# Designing a minibinder against a Lokiarchaeota GP-PDE protein

The surface we are looking at runs from a strand near the target's N terminus across to its C-terminal helix and strand. The target is a GP-PDE domain-containing protein from a Candidatus Lokiarchaeota archaeon, and the binder began as a 94-residue miniprotein. Every structure and binding outcome here was computed, and none was measured.

Target sequence: MKINNNILVIGHTGASSIAPENSLKSFQKAIELNVDFIEFDLRLSKDGEIVIVHDENTLDTTGHNGLVNEMTLRELKQLDNGGEKIPTLTELIKIAKGKIKLQPEIKVPGVTQDLVNILRKNVLIESSIVSCFEIVELLKIKEIEPTLSWGI

Starting binder: MESLAELVKRLMKKNGVDISKYGDFDVWIAIPLSEINDEELEEILDAVVEHFKKIGKSPEEIKEFKELVKKSKIDFIIIQIDSDGKVARVGFIN

Predicted complex (target, then binder):
Amino acid sequence: MKINNNILVIGHTGASSIAPENSLKSFQKAIELNVDFIEFDLRLSKDGEIVIVHDENTLDTTGHNGLVNEMTLRELKQLDNGGEKIPTLTELIKIAKGKIKLQPEIKVPGVTQDLVNILRKNVLIESSIVSCFEIVELLKIKEIEPTLSWGI
Amino acid sequence: MESLAELVKRLMKKNGVDISKYGDFDVWIAIPLSEINDEELEEILDAVVEHFKKIGKSPEEIKEFKELVKKSKIDFIIIQIDSDGKVARVGFIN
Repeated sequence: MKINNNILVIGHTGASSIAPENSLKSFQKAIELNVDFIEFDLRLSKDGEIVIVHDENTLDTTGHNGLVNEMTLRELKQLDNGGEKIPTLTELIKIAKGKIKLQPEIKVPGVTQDLVNILRKNVLIESSIVSCFEIVELLKIKEIEPTLSWGI
Repeated sequence: MESLAELVKRLMKKNGVDISKYGDFDVWIAIPLSEINDEELEEILDAVVEHFKKIGKSPEEIKEFKELVKKSKIDFIIIQIDSDGKVARVGFIN
């Protein structure tokens, strides 16, 4: 993805001061405020679903002490994040596709291939930046989809 | 001497970007390389390397990062500004 030489504004976890971080409401607010990208965090549920949540433990956002990778999507969906549910990547794409550009951040191994496949299927490669603090995951991105923008 | 936060504020003003309409939520600001000089870029690279050292990246991993950056066309630096207006993180976008 290339934008001209303008400064870009990226809503970190959506519009987190207006709505709960990493929630569909937060992302909708960021879209309404016309940020250039929304940034969000990807983890895997126990049953392999890509979910949007920053921490490995749900405690700080929901009050429930549980590891994301030890809970199924169904269990995660029962949790309350300030009146919002933990979204899946698919749910986020449904509200964002065609409206705003995406910056998914990979928090765990095992997401990268599925993320690229989902971005391809939805024709979002050119409008996405994938970030990760793990260099090995960025190298996987370059191998799998050389045209996908990355961030660190 | 100008801090990264002061650089970001100056560039936002220069380009007519006003983040106050977003409230006080955390944002990433992506600054195109055309807006920064070589010294500013080196400072940002050093900050990323220092962060990698803090989180326990090996010298080999840091070398791989530097090689990835060198052979890639970097388009933007990114800077996370927290709700207090302070620089929380720095990084790059290819």

Substitutions always refer to the binder, and each step started from the running best.

## 1. D26N/F52Y

Binder D26 paired backbones with target H12, and F52 rested against target I152. This variant's predicted binding was on par with that of the starting design, which we kept. N26 preserved the pairing, which needs no particular side chain, and Y52 added a hydrogen bond to target F133's backbone without evident benefit.

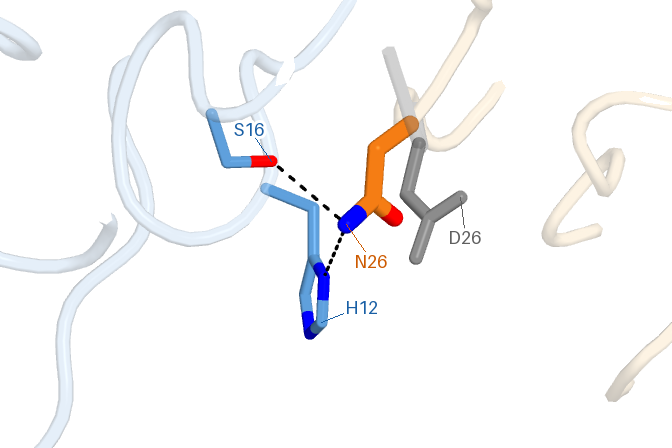
D26N beside target H12 and S16, with the old side chain gray, the new one orange and target residues blue. Here and below, any dashes link polar atoms that lie close in one sampled model; the text goes by what most predictions agree on, which may be fewer bonds.

## 2. L68Y/F76Y

Binder L68 touched target W150, and F76 touched target L8. Predicted binding held, so the running best stood. Y68 also reached target L139, while Y76 added target M1 and a hydrogen bond to N4's backbone. Both sites apparently had room for tyrosine.

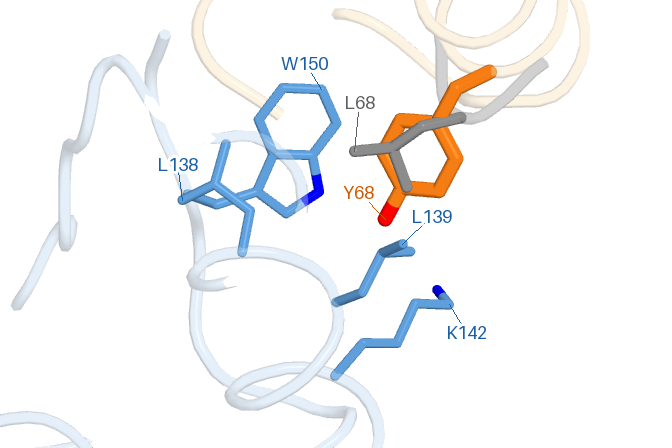
L68Y among target L138, L139, K142 and W150.

## 3. F25A/N94Q

Binder F25 lay across target A15, S16, S17, L33 and V35, while N94 bonded to target S149 and W150. Predicted affinity increased, making this the running best. A25 touched only target A15 and I18. Q94 gained another hydrogen bond to target W150, and binder F92 settled against target W150 and I152. A snugger C-terminal strand may have helped, though neither substitution was isolated.

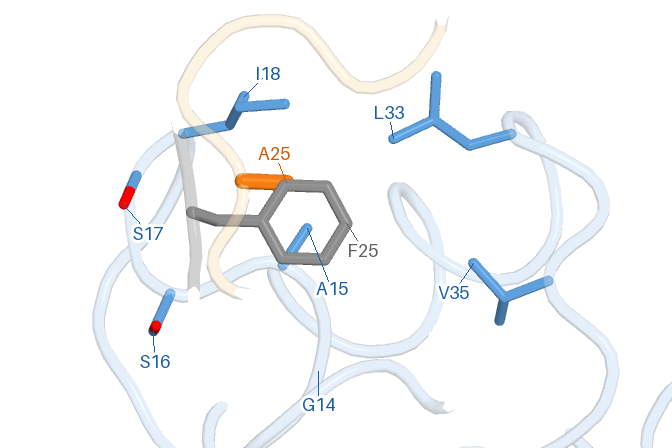
F25A near target A15, S17, I18, L33 and V35.

## 4. F52W/E61P

Binder F52 now contacted target I135 and I152, and E61 sat near the like-charged target E134. Modelled binding was weaker than the running best's, and the pair was dropped. W52 only grazed target F133, and P61 only grazed target I135. Lost packing, or proline disturbing its helix, could explain this.

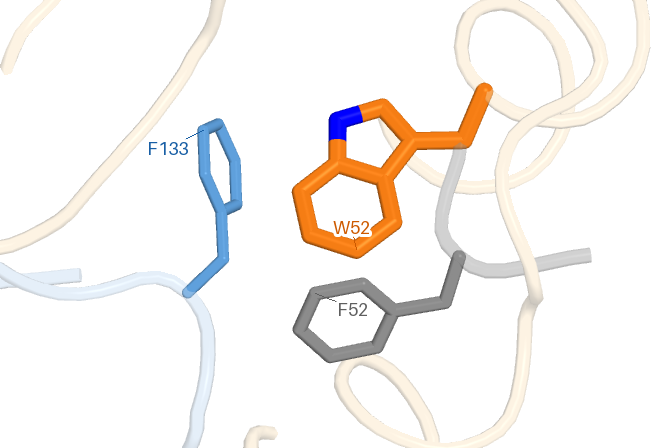
F52W near target F133, with the old binder laid onto the new pose.

## 5. F52W/F92K

Here F52 changed alongside binder F92, which lay against target W150 and I152. Predicted binding held, leaving the running best in place. The pose shifted, W52 lost steady contact, and K92 formed salt bridges with target E39 and E105. Charge pairing may have offset the lost hydrophobic contact.

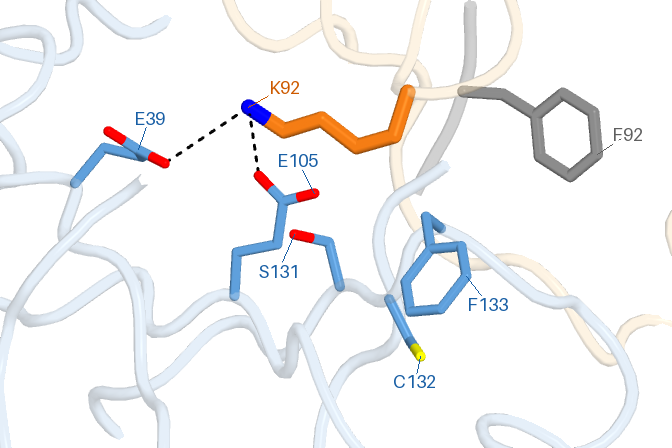
F92K near target E39 and E105, with the old binder laid onto the new pose.

## 6. Y22W/G91W

Binder Y22 covered target V9, L33 and V35, while G91 just brushed target I152. Expected affinity decreased sharply, and we discarded the pair. No reliable pose emerged, so crowding by the tryptophans is only a guess.

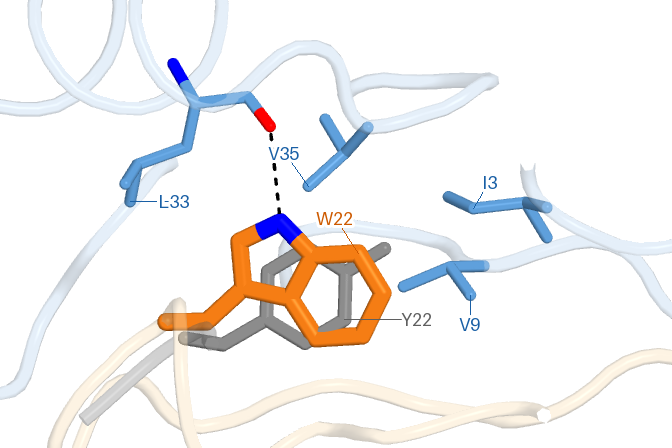
Y22W with target I3, V9, L33 and V35.

## 7. V48N/F76W

Binder V48 skimmed target I152, and F76 leaned on target I3 and L8. Predicted binding was on par with the running best, which stayed. N48 made no lasting contact, while W76 kept both partners and added target N6. Position 76 again seemed to accept another aromatic ring.

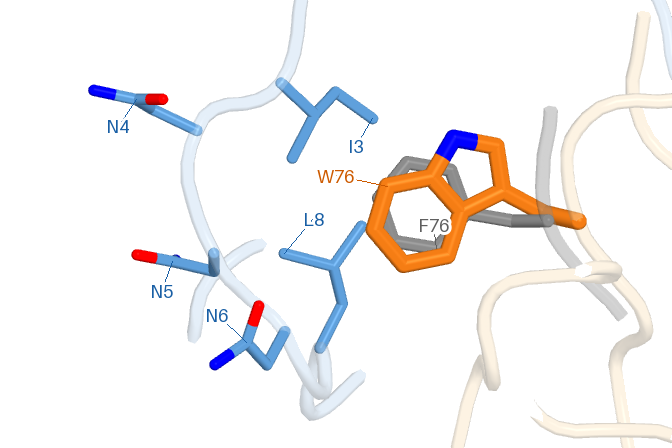
F76W beside target I3, N6 and L8.

## 8. A25G/D75G

Binder A25 touched target A15 and I18, and D75 touched target I3. Computed binding worsened, so neither substitution was kept. The glycines gave up those contacts, and binder D26 swung from target H12 toward S16. Extra flexibility probably loosened the loop or the strand.

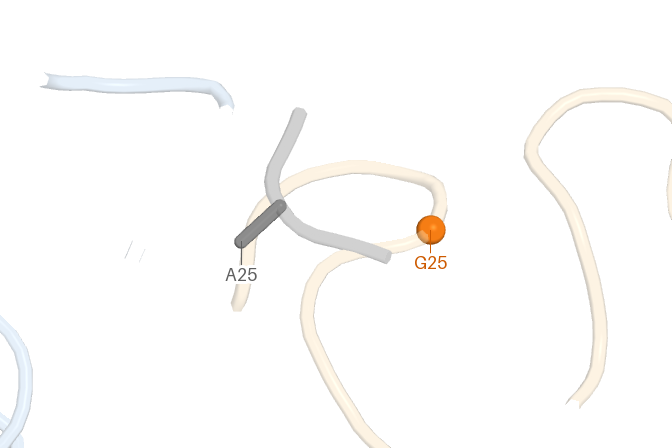
A25G, with the old binder laid onto the new pose and no target residue close enough to draw.

## 9. F52Y/E61K

We return to binder F52, against target I135 and I152, and E61, near target E134. Predicted affinity decreased, and the running best stood. Neither new residue held a steady contact, so reversing the charge produced no salt bridge. Both variants that replaced E61 lost ground, hinting that it mattered, though both also altered F52.

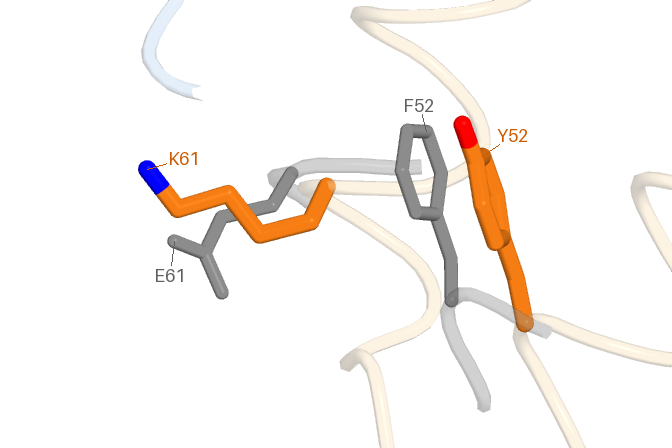
F52Y/E61K, with the old binder laid onto the new pose and no target residue within drawing range.

## 10. F76S/G91L

Binder F76 rested on target I3 and L8, and G91 lay at the edge of target I152. Modelled binding was weaker, and the pair was set aside. S76 lost target L8. L91 reached target S131 and I152, but binder F52 lost its contact with I152. Either the missing ring or added bulk at 91 could have been responsible.

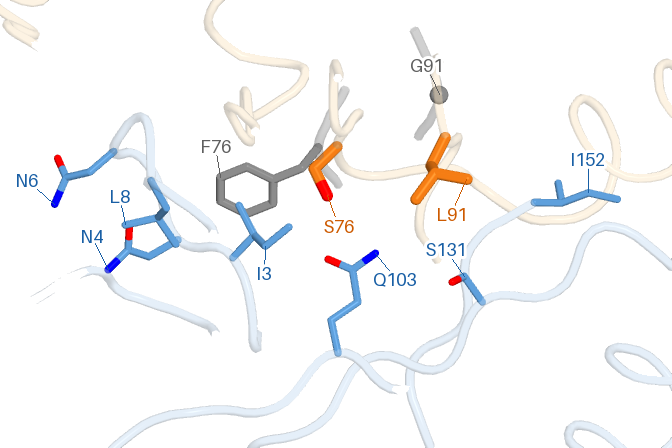
F76S/G91L with target I3, L8, S131 and I152.

## 11. M12E/Q94I

Binder M12 grazed target I7, while Q94 hydrogen-bonded to target W150. Predicted binding worsened greatly, and we kept neither. I94 retained the backbone pairing but lost the side-chain bond, and E12 still just grazed target I7. That lost bond, or a charge unsettling the binder's first helix, may have contributed.

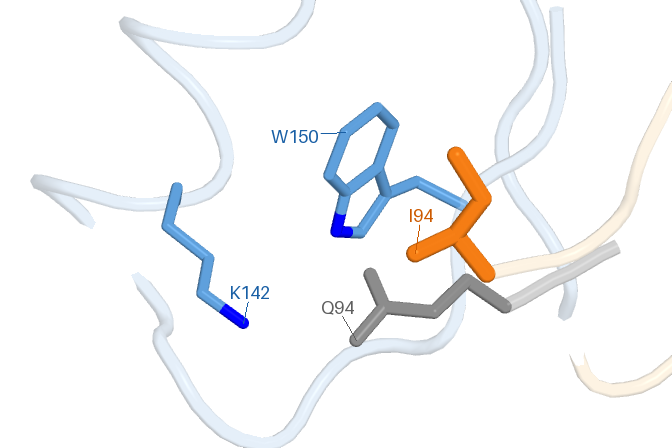
Q94I beside target K142 and W150.

## 12. N15Q/Y22N

Binder N15 touched target I7, and Y22 covered target V9, L33 and V35. Expected affinity decreased steeply, ruling out the pair. Q15 added a hydrogen bond to target N5's backbone. N22 bonded to target S17 but lost V9 and V35, suggesting that a small polar residue covered this hydrophobic patch poorly.

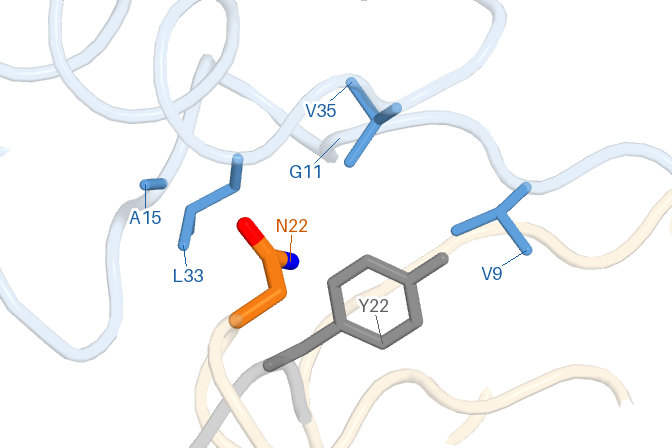
Y22N near target V9, L33 and V35.

## 13. N15Y/A30V

Binder N15 lay against target I7, and A30 paired backbones with target L8. Predicted binding was far stronger, giving a new running best. Y15 touched target N6 and I7, while V30 contacted target I3, N6 and L8.

Notice that the binder's first strand slid along by two residues: V30 now paired with target N6, and D26 with target I10 instead of H12. This new register probably fitted better, though we cannot credit either substitution alone.

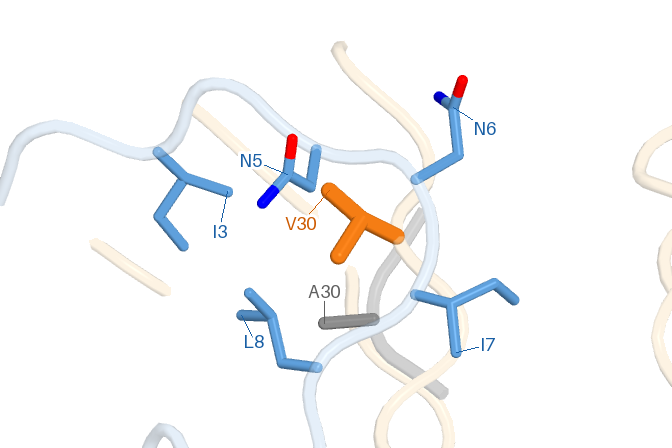
A30V beside target I3, N6 and L8, with the old binder laid onto the new pose.

## 14. I29N/I93Y

Binder I29 touched target I7, and I93 nestled among target M1, I3 and I129. Computed binding worsened greatly, and both were discarded. N29 made only glancing contact. Y93 bonded to target E126's backbone but lost M1, as did binder Q94. Isoleucine, hydrophobic and well suited to strands, probably fitted one or both sites better.

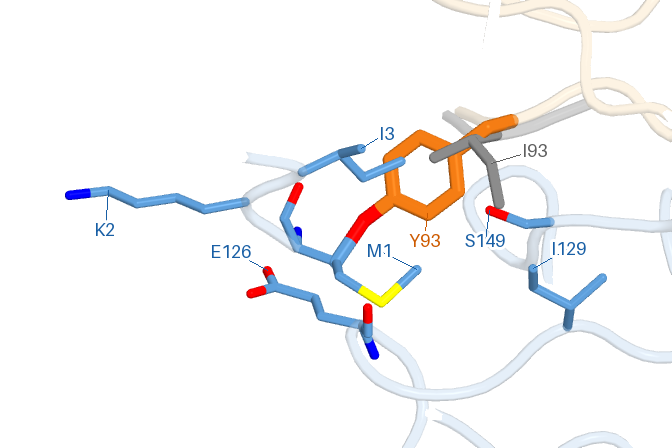
I93Y among target M1, I3, E126 and I129.

## 15. K21D/K57Y

Binder K21 had no stable partner, while K57 bonded to target F133's backbone and touched target I152. Predicted affinity increased, and this became the running best. Y57 made the same contacts and D21 made none, so the contacts do not explain the gain.

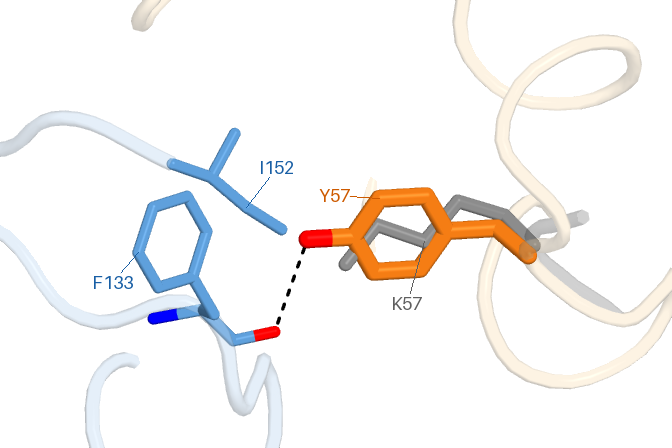
K57Y beside target F133 and I152.

## 16. W28F/I29L

Binder W28 sat among target L8, I10, F37 and I129 and hydrogen-bonded to target Q103, while I29 skimmed target N6 and I7. Modelled binding was far weaker, so the running best stayed. L29 touched target I7, and F28 slipped back to pair with target I10. Phenylalanine lacks tryptophan's ring NH and some of its bulk, which may have anchored the newer register.

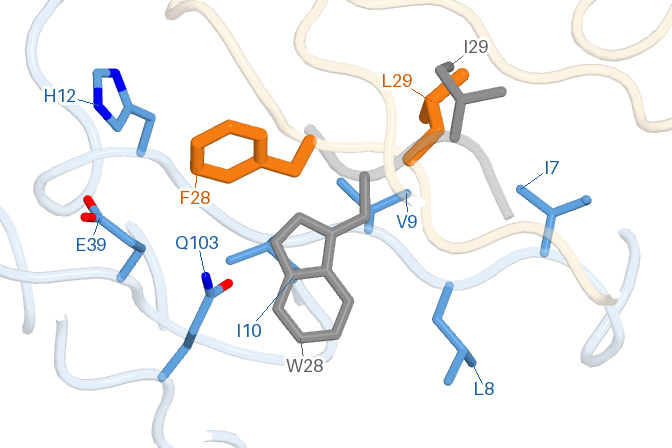
W28F/I29L near target I7, I10, H12 and Q103, with the old binder laid onto the new pose.

## 17. D24E/V90T

Binder D24 hydrogen-bonded to target S17, and V90 paired backbones with target I152. Predicted binding worsened greatly, and the pair was dropped. E24 reached target S17 only through a backbone bond, T90 lost steady contact, and binder D26 returned to target H12. Once more, losing the newer register seemed costly.

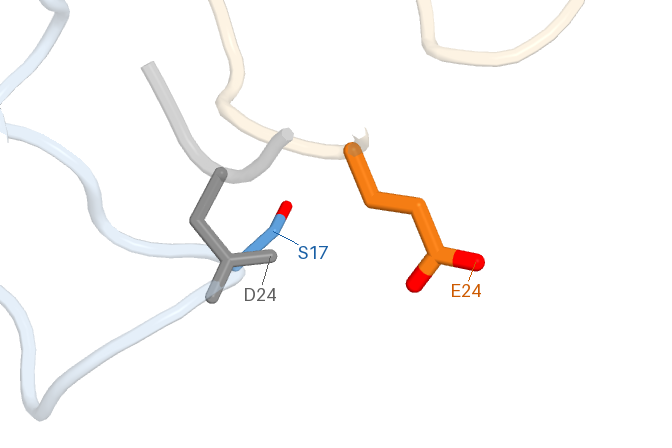
D24E beside target S17, with the old binder laid onto the new pose.

## 18. A25H/K71L

Binder A25 brushed target V9 and I10, and K71 made a backbone hydrogen bond to target K142. Expected affinity was maintained, and the running best stood. H25 met target V9 and L71 leaned on target K142, but binder Y15 lost target I7. Gains and losses may have cancelled.

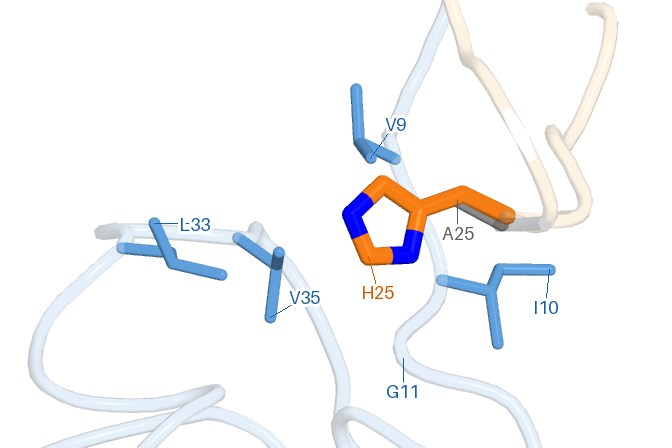
A25H near target V9, I10, L33 and V35.

## What this target wants

The overall best came from step 15 and carried N15Y/K21D/F25A/A30V/K57Y/N94Q. It was predicted to bind far better than the start, with a confidently modelled interface.

Final binder: MESLAELVKRLMKKYGVDISDYGDADVWIVIPLSEINDEELEEILDAVVEHFKKIGYSPEEIKEFKELVKKSKIDFIIIQIDSDGKVARVGFIQ

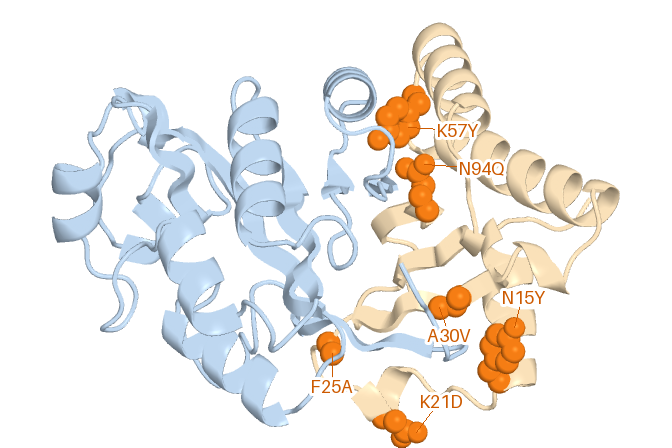
The final complex, with the target pale blue, the binder pale orange and side chains that differ from the start as orange spheres.

The predictions favor a binder that pairs with both target strands: binder D26, W28 and V30 with target I10, L8 and N6, and binder V90 and F92 with target I152 and W150. They favor tryptophan at binder position 28, branched hydrophobic residues at 29, 30, 90 and 93, and aromatics at 15, 22, 52, 57 and 76. Binder F65 and L68 supply hydrophobic cover for target W150. The polar anchors are binder D24 at target S17, binder R89 at target E105, and binder Q94 at target M1 and K142.

Because substitutions came in pairs, the warnings are tentative. The models argue against adding bulk at binder G91, replacing Y22 or E61, and putting glycine at 25 and 75. Above all, they favor preserving the shifted strand register, since extra contacts alone often brought no predicted gain.